# Designing a nanobody against a STAS domain

Target sequence: MSQLTVFEVPERFTIAQAQQVYEQLNGLLENNDVENIVLDATDVVKIDAAGLQLLLSFYRTATKFHKPVQWRNPSAELIDSANILGLAAELALDNTVN

Starting nanobody: QVQLQESGGGLVQAGGSLRLSCATSTHLSNFKAVAWFRQAPGKEREFVAVLWIRGGSTDYANSVKNRFTISRDNAKNTVYLQMNSLKPEDTAVYYCAAFDPSRRTVIINRPDNWGQGTQVTVSS

Backbone model:
């Protein structure tokens, strides 16, 4: 737990935010002080397919770099959107606990 | 310039309990998180526990999980560390630390502010 990092997923995560969030998340993967990542989704009220695909790409890349990713407080909107697009299992959202 | 002041350290027998306090110079809502760290002689400072102010979530180091509890009293601008079932390996200087609310990313080992520390000694 000594290298715990918490990233706050923005309230609105759509194509409009994708470049900024992409750069922030890639920064975590490149930072050697970052080992365990928590994605805090408490405030997420809107996410589209671009946001979900970016999270999926991040999740897969973090796994390759041996940086475990966990969810904290995934919002109903995040879970519903992931389920609609069939991505919940791949994003580890089908077993998430508050 | 936020100030953090630890208190409540001392000498305690193994198996005993102690409560540390971290008094802050401002309302707790002005922080993203407040955490406890400790540093044993000859070792690096290590994370112990963190309280996330907005959501009330907590995280603990594995070595203290189920024995230590972090909590707060908003009226007193104070964060506590309740330490139960203390072991000699818990002997350390305990530091309070705080994280600025502007951070979207928090790296737990990189707090924005540190207190001065309080000594906890657990005798066998």
């Amino acid at each position: 737990m000594s290298q715990l990092t918490v990233f706050e997923v923005p309230e609105r995560f759509t194509i409009a935010q994708a470049q900024q969030v992409y750069e922030q998340l890639n920064g975590l993967l490149e930072n050697n002080d970052v080992e365990n990542i928590v994605l805090d989704a408490t405030d997420v009220v809107k996410i589209d397919a671009a946001g979900l695909q970016l999270l999926l790409s991040f999740y897969r890349t973090a796994t390759k770099f041996h940086k475990p990713v966990q969810w904290r407080n995934p919002s109903a909107e995040l879970i519903d959107s992931a389920n609609i697009l069939g991505l919940a299992a791949e994003l580890a959202l089908d077993n998430t606990v508050n | 310039q936020v100030q953090l002041q630890e208190s409540g350290g001392g000498l305690v027998q193994a198996g005993g309990s102690l409560r540390l306090s971290c008094a802050t110079s401002t309302h707790l809502s002005n922080f993203k998180a407040v955490a406890w760290f400790r540093q044993a002689p000859g070792k690096e400072r290590e994370f112990v526990a963190v309280l996330w102010i907005r959501g009330g979530s907590t995280d603990y180091a594995n070595s203290v999980k189920n024995r230590f509890t972090i909590s707060r009293d908003n009226a007193k601008n104070t964060v506590y560390l309740q330490m139960n079932s203390l072991k000699p390996e818990d002997t350390a200087v305990y530091y309070c630390a705080a994280f600025d609310p502007s951070r979207r990313t928090v790296i737990i080992n990189r707090p924005d502010n540190w207190g001065q520390g309080t000594q906890v000694t657990v005798s066998s």

The target is the sulfate transporter/antisigma-factor antagonist STAS protein of Saccharophagus degradans, possibly a single domain of it. The site centers on its N-terminal strand, with nearby loops and a helix. The nanobody's CDR3 pairs with that strand through backbone hydrogen bonds, while CDR1 and CDR2 meet neighboring residues. Numbering is sequential along each chain, not by an antibody scheme.

All structures and binding changes here are computed, and none has been checked by measurement. Each design mutates the baseline, the best nanobody so far, and is compared with it.

## Design 1

What is the predicted binding consequence of isoleucine 108 to threonine?

Decline. In CDR3, Ile108 packs against the target's Leu4 and shares a backbone hydrogen bond with it. The variant cannot be placed reliably. Threonine can still pair through its backbone, but is probably too small and polar a partner for leucine. The baseline stands.

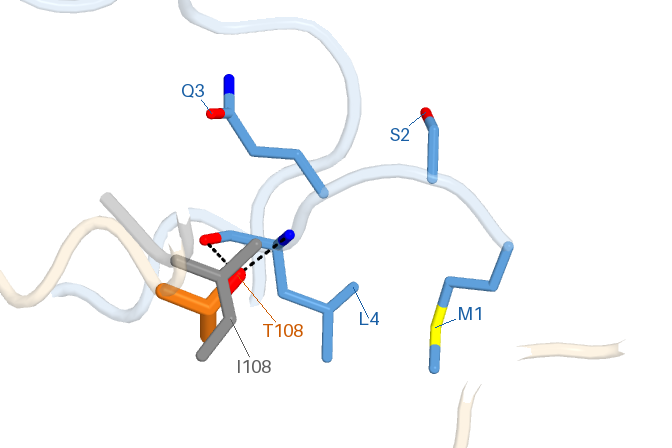
Isoleucine 108 to threonine near target Gln3 and Leu4, with the old side chain gray, the new one orange and target residues blue. Throughout, dashed lines are the polar contacts of just the one model drawn; the description keeps to bonds found in a majority of the models.

## Design 2

Is lysine 32 to leucine, together with threonine 105 to arginine, harmful or helpful?

Very harmful, the prediction suggests. Lys32 in CDR1 forms a salt bridge with target Glu8, and Thr105 in CDR3 grazes target Thr5, Val6, Phe7 and Leu28. No dependable complex emerges. Removing a complementary charge could be responsible, as could adding one beside hydrophobic residues. Neither mutation is kept.

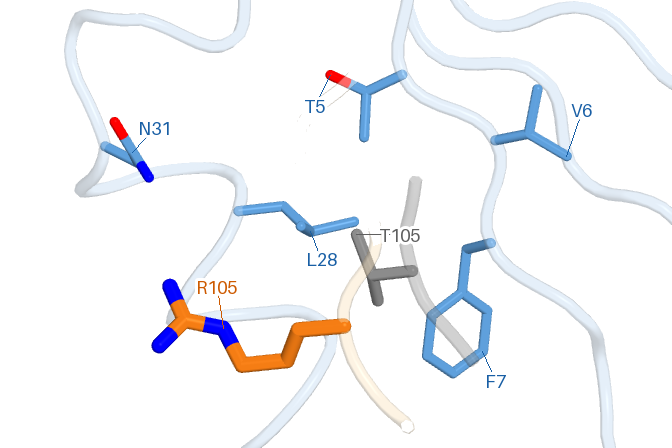
Threonine 105 to arginine, laid onto the earlier design's pose, near target Phe7 and Leu28.

## Design 3

Are arginine 104 to phenylalanine and asparagine 109 to serine jointly positive, negative or null for predicted affinity?

Negative, most likely. Both lie in CDR3: Arg104 rests against target Phe7 and Glu8 and hydrogen-bonds to the Glu8 backbone, while Asn109 bonds to the backbone of target Ser2. The variant's position is uncertain. Phenylalanine has no side-chain donor and serine has less reach, so either may contribute. Both are discarded.

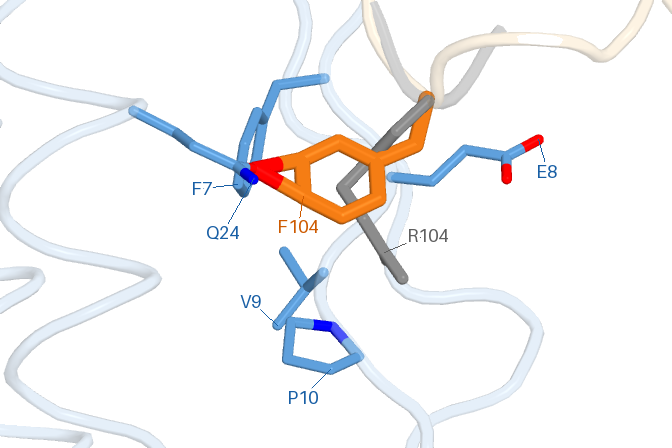
Arginine 104 to phenylalanine near target Phe7, Glu8 and Pro10.

## Design 4

With serine 57 to glycine and arginine 110 to glycine, is the nanobody stronger or weaker than the baseline?

Much weaker, as modelled. Ser57 in CDR2 only brushes target Arg72 and Asn73, whereas Arg110 in CDR3 forms a salt bridge with target Asp33. The variant finds no convincing placement. Glycines remove these side chains and may loosen both loops. The baseline is unchanged.

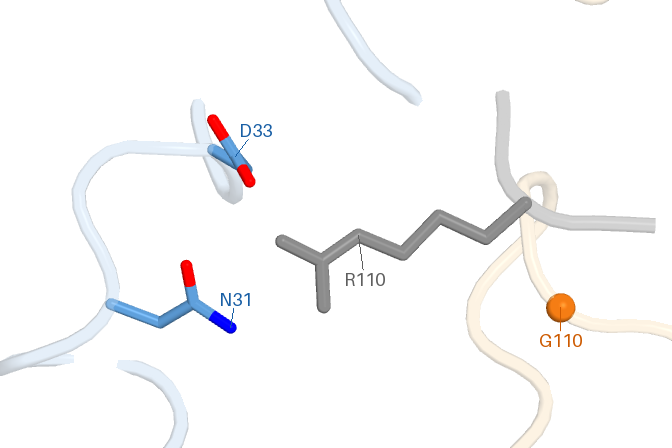
Arginine 110 to glycine near target Asn31 and Asp33.

## Design 5

What verdict describes the predicted effect of lysine 32 to arginine with glycine 55 to serine?

Improvement. Arg32 preserves the salt bridge to target Glu8 and adds packing against it, as suits a broad, flat charged group. In CDR2, Ser55 lightly touches target Thr42 and Asn73, where glycine had no lasting contact. The nanobody's Ser57 also gains a hydrogen bond to Asn73. Credit cannot be divided between the mutations, and both enter the baseline.

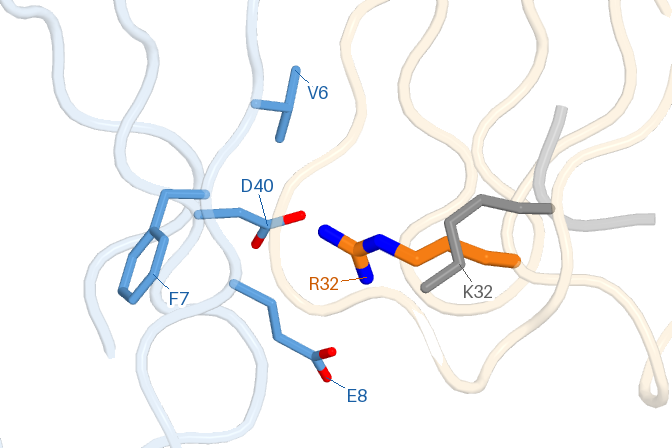
Lysine 32 to arginine near target Glu8 and Asp40.

## Design 6

Does arginine 32 to tyrosine, paired with asparagine 109 to lysine, harm or help?

It appears very harmful to predicted binding. The baseline's Arg32 pairs with target Glu8, and its Asn109 now hydrogen-bonds to target Gln3. The variant yields no trustworthy arrangement. Tyrosine cannot form the salt bridge, and lysine may fit poorly where a short amide sat. The pair is dropped.

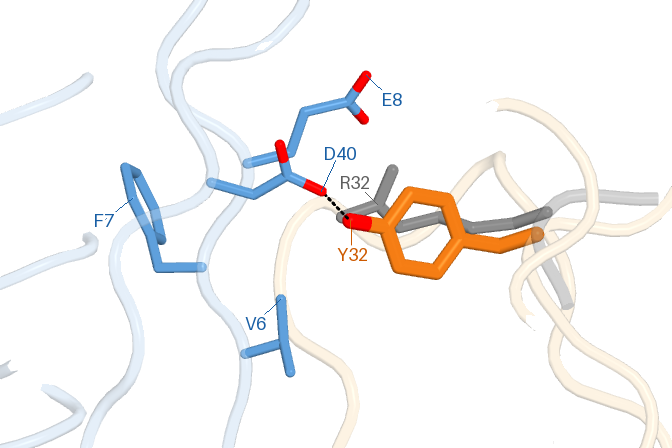
Arginine 32 to tyrosine near target Glu8 and Asp40.

## Design 7

How do aspartate 59 to alanine and arginine 104 to tyrosine rate for predicted affinity?

Most likely negative. Asp59 in CDR2 packs on target Leu4 and forms a salt bridge with target Arg72; alanine merely grazes Leu4. Tyr104 keeps the backbone pairing with target Glu8 and reaches the target's Gln20 and Val21, but loses arginine's side-chain bond to the Glu8 backbone. The lost polar interactions may outweigh these gains and others made by the nanobody's Trp52 and Arg54. The baseline holds.

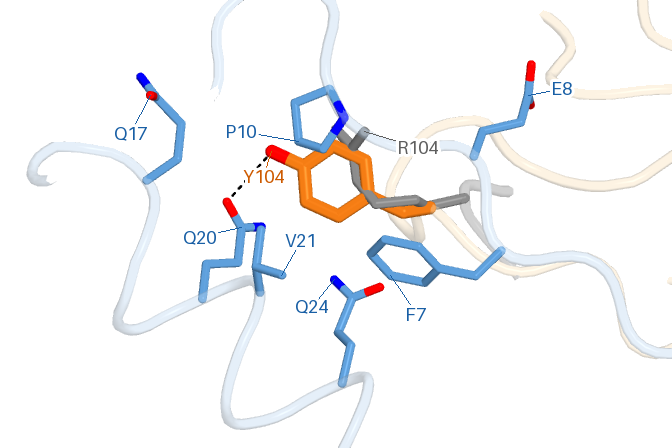
Arginine 104 to tyrosine near target Phe7, Pro10, Gln20 and Gln24.

## Design 8

Does valine 106 to threonine give a stronger or weaker binder?

Stronger, by prediction. Both residues make the same CDR3 backbone hydrogen bond with target Val6, and threonine keeps the branched shape that suits a strand. The contacts do not explain the gain: Arg32 actually loses its salt bridge to target Glu8, and Arg104 loses its packing on Glu8 and its bond to target Gln24. Thr106 joins the baseline.

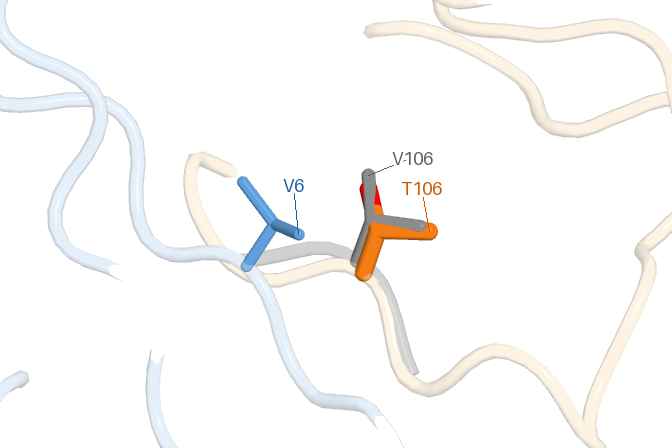
Valine 106 to threonine beside target Val6.

## Design 9

What is expected for binding after arginine 32 to glycine and arginine 110 to leucine?

Decline. Gly32 gives up the packing against target Glu8, and Leu110 scarcely reaches target Asp33, where arginine made a salt bridge. The nanobody's Ile107 gains contact with target Thr5, but leaving both acidic residues without these polar partners probably costs more. Neither change carries forward.

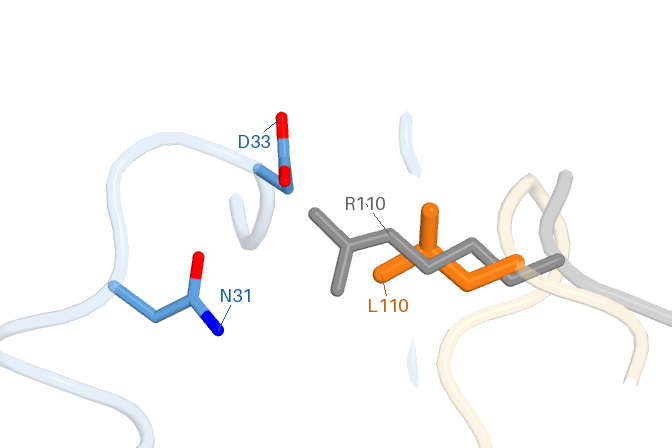
Arginine 110 to leucine near target Asn31 and Asp33.

## Design 10

Is serine 57 to methionine harmful or helpful?

Harmful, apparently, in the computed comparison. Methionine lies against target Arg72 but loses serine's hydrogen bond to target Asn73. Binding is predicted to suffer even though Arg32 regains its salt bridge with target Glu8, which suggests this spot prefers a small hydroxyl group to hydrophobic bulk. Ser57 stays.

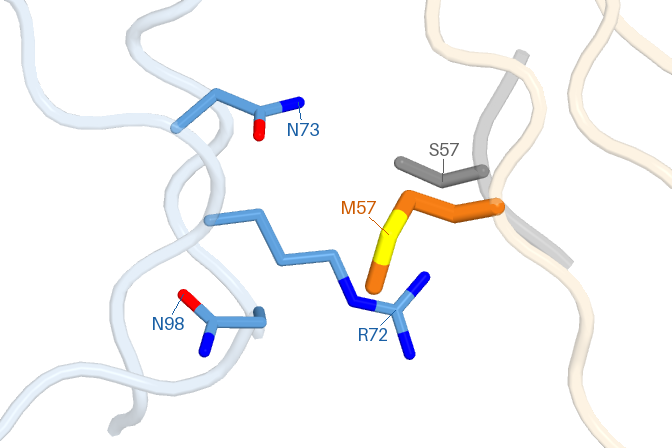
Serine 57 to methionine near target Arg72 and Asn73.

## Design 11

Is arginine 104 to tyrosine with threonine 106 to methionine positive, negative or null for predicted affinity?

Strongly negative, most likely. The original residues pair with the backbone of target Glu8 and Val6, respectively, and the variant has no well-defined binding mode. Tyr104 allows one in design 7, so suspicion falls on the unbranched methionine or the combination, though the backgrounds differ. Both are rejected.

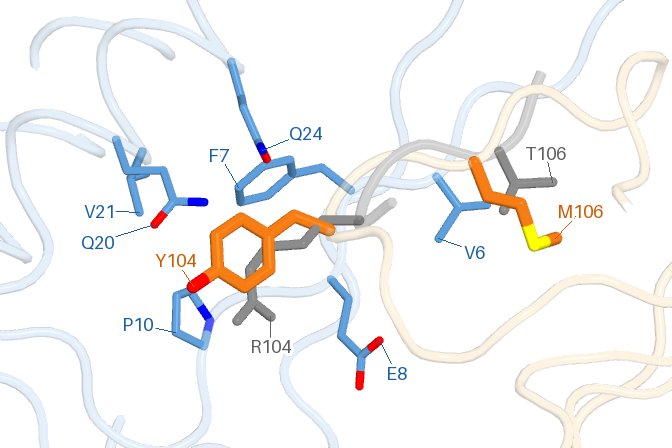
Arginine 104 to tyrosine and threonine 106 to methionine near target Val6, Phe7 and Glu8.

## Design 12

Is the arginine 54 to histidine variant stronger or weaker than the baseline?

Neither, with predicted binding about on par. Arg54 in CDR2 packs on target Asp43 and forms a salt bridge with it. Histidine keeps the packing and substitutes a hydrogen bond, so a polar partner seems sufficient here. The baseline retains Arg54.

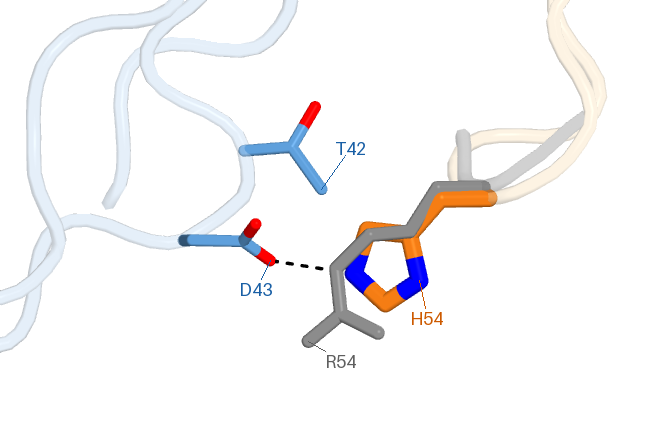
Arginine 54 to histidine near target Thr42 and Asp43.

## Design 13

Which word sums up the modelled binding effect of aspartate 59 to tyrosine plus asparagine 109 to histidine?

Decline. Tyr59 still packs on target Leu4 but cannot make the salt bridge to target Arg72. His109 touches target Gln3 without asparagine's hydrogen bond. Other contacts shift both ways, including loss of the Arg104 side-chain bond to the target's Glu8 backbone. As in design 7, packing seems a poor substitute for specific polar pairing. The baseline remains.

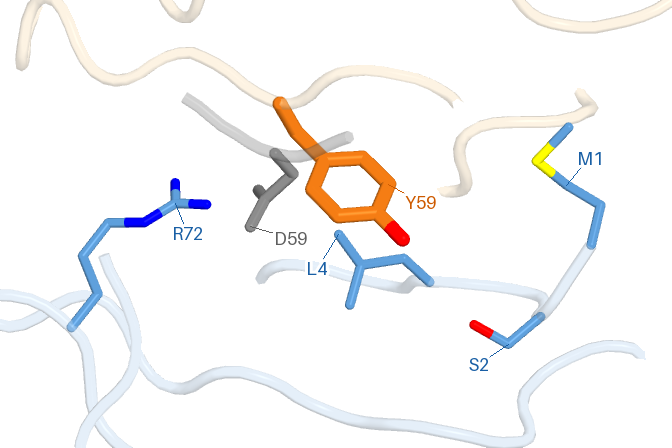
Aspartate 59 to tyrosine near target Leu4 and Arg72.

## Design 14

Are arginine 104 to lysine and isoleucine 108 to leucine harmful or helpful together?

Very harmful, according to the prediction. Arg104 lies on target Phe7 and Pro10, and Ile108 on target Leu4. The variant cannot be positioned with confidence. Lysine keeps the charge but not the flat guanidinium group, and leucine moves the branch away from the backbone, so shape may matter at either position. Neither is adopted.

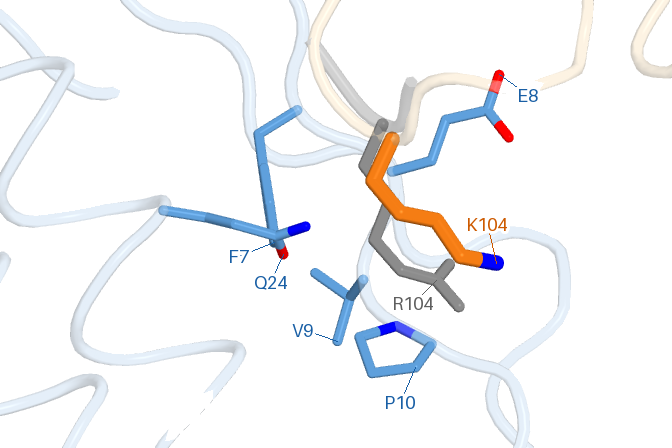
Arginine 104 to lysine near target Phe7, Glu8 and Pro10.

## Design 15

How should arginine 104 to serine with threonine 105 to asparagine be rated for predicted affinity?

Strongly negative, in all likelihood. Arg104 covers target Phe7 and Pro10, and Thr105 now packs against target Leu28. How the variant would sit is unresolved. Short polar side chains plausibly cover this hydrophobic patch poorly. The baseline is retained.

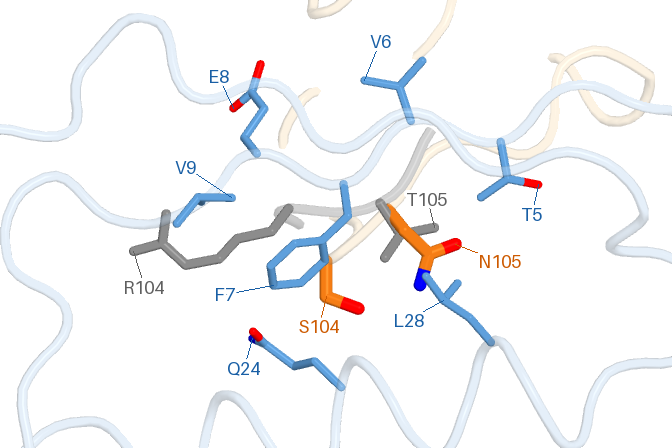
Arginine 104 to serine and threonine 105 to asparagine near target Phe7, Glu8 and Leu28.

## Design 16

Do threonine 105 to tryptophan and arginine 110 to glutamine make a stronger or weaker binder?

Stronger, as computed. Where threonine packs only on target Leu28, tryptophan's broad ring spans Phe7, Gln24 and Leu28, bridging the target's strand and helix. Gln110 trades the salt bridge with target Asp33 for a hydrogen bond. Arg104 and Ile107 also gain packing on target Glu8 and Thr5, respectively. The added burial is a plausible cause, although neither mutation is tested alone. Both enter the baseline.

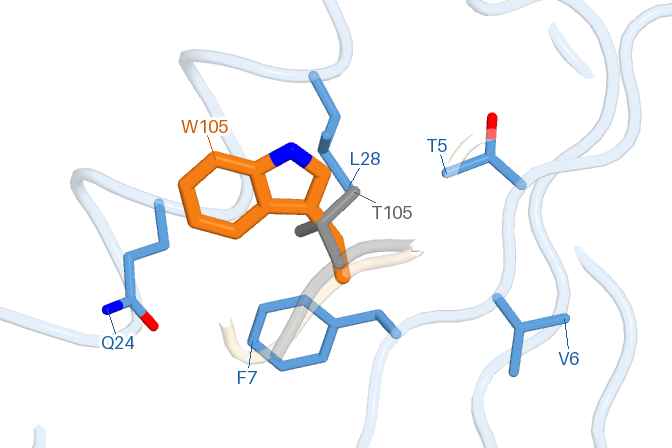
Threonine 105 to tryptophan near target Phe7, Gln24 and Leu28.

## Design 17

What, briefly, is the predicted consequence of isoleucine 108 to proline and glutamine 110 to arginine?

Steep decline. Ile108 pairs with the backbone of target Leu4 and Gln110 bonds to target Asp33, but the variant has no credible placement. Earlier baselines accommodate Arg110, so proline is the likelier cause: it lacks a backbone NH and distorts strands. Both mutations are set aside.

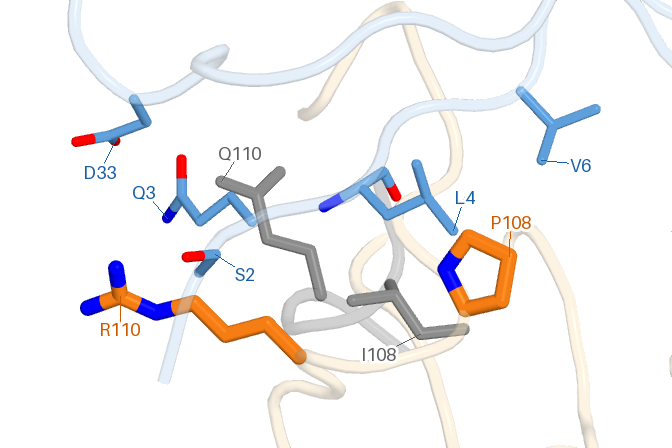
Isoleucine 108 to proline and glutamine 110 to arginine near target Leu4 and Asp33.

## The resulting nanobody

Design 16 is the best overall, with a confidently modelled interface and far better predicted binding than the start. It carries Arg32, Ser55, Trp105, Thr106 and Gln110.

Final sequence: QVQLQESGGGLVQAGGSLRLSCATSTHLSNFRAVAWFRQAPGKEREFVAVLWIRSGSTDYANSVKNRFTISRDNAKNTVYLQMNSLKPEDTAVYYCAAFDPSRRWTIINQPDNWGQGTQVTVSS

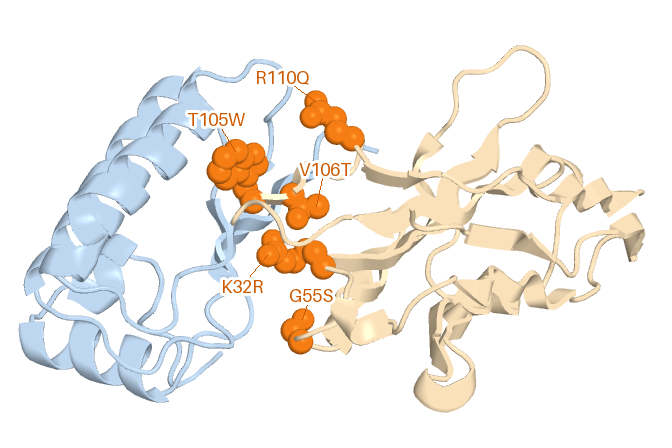
The final complex, with the target pale blue, the nanobody pale orange and side chains that differ from the start as orange spheres.

## What this target wants

The predictions favor a CDR3 that runs along the target's N-terminal strand, with nanobody positions 104, 106 and 108 pairing with the backbone of target Glu8, Val6 and Leu4. They favor arginine at 104, threonine over valine at 106, and isoleucine at 108. Between these, a large aromatic at 105 appears to suit the target's Phe7 and Leu28, while Ile107 packs on target Thr5 and Val34.

Around this core, the predictions favor mostly polar partners: Arg32 for target Glu8, Ser55 for Thr42, Ser57 for Asn73, Asp59 for Arg72, arginine or histidine at 54 for Asp43, and glutamine or arginine at 110 for Asp33. The nanobody's Trp52 adds packing on target Val6.

They discourage proline in the paired strand, replacing Arg104, Ile108 or Asn109, and exchanging polar partners for glycine or hydrophobic bulk. Most of these preferences rest on paired mutations, so only those at 57, 106, 54 and, for threonine, 108 are isolated by a single change.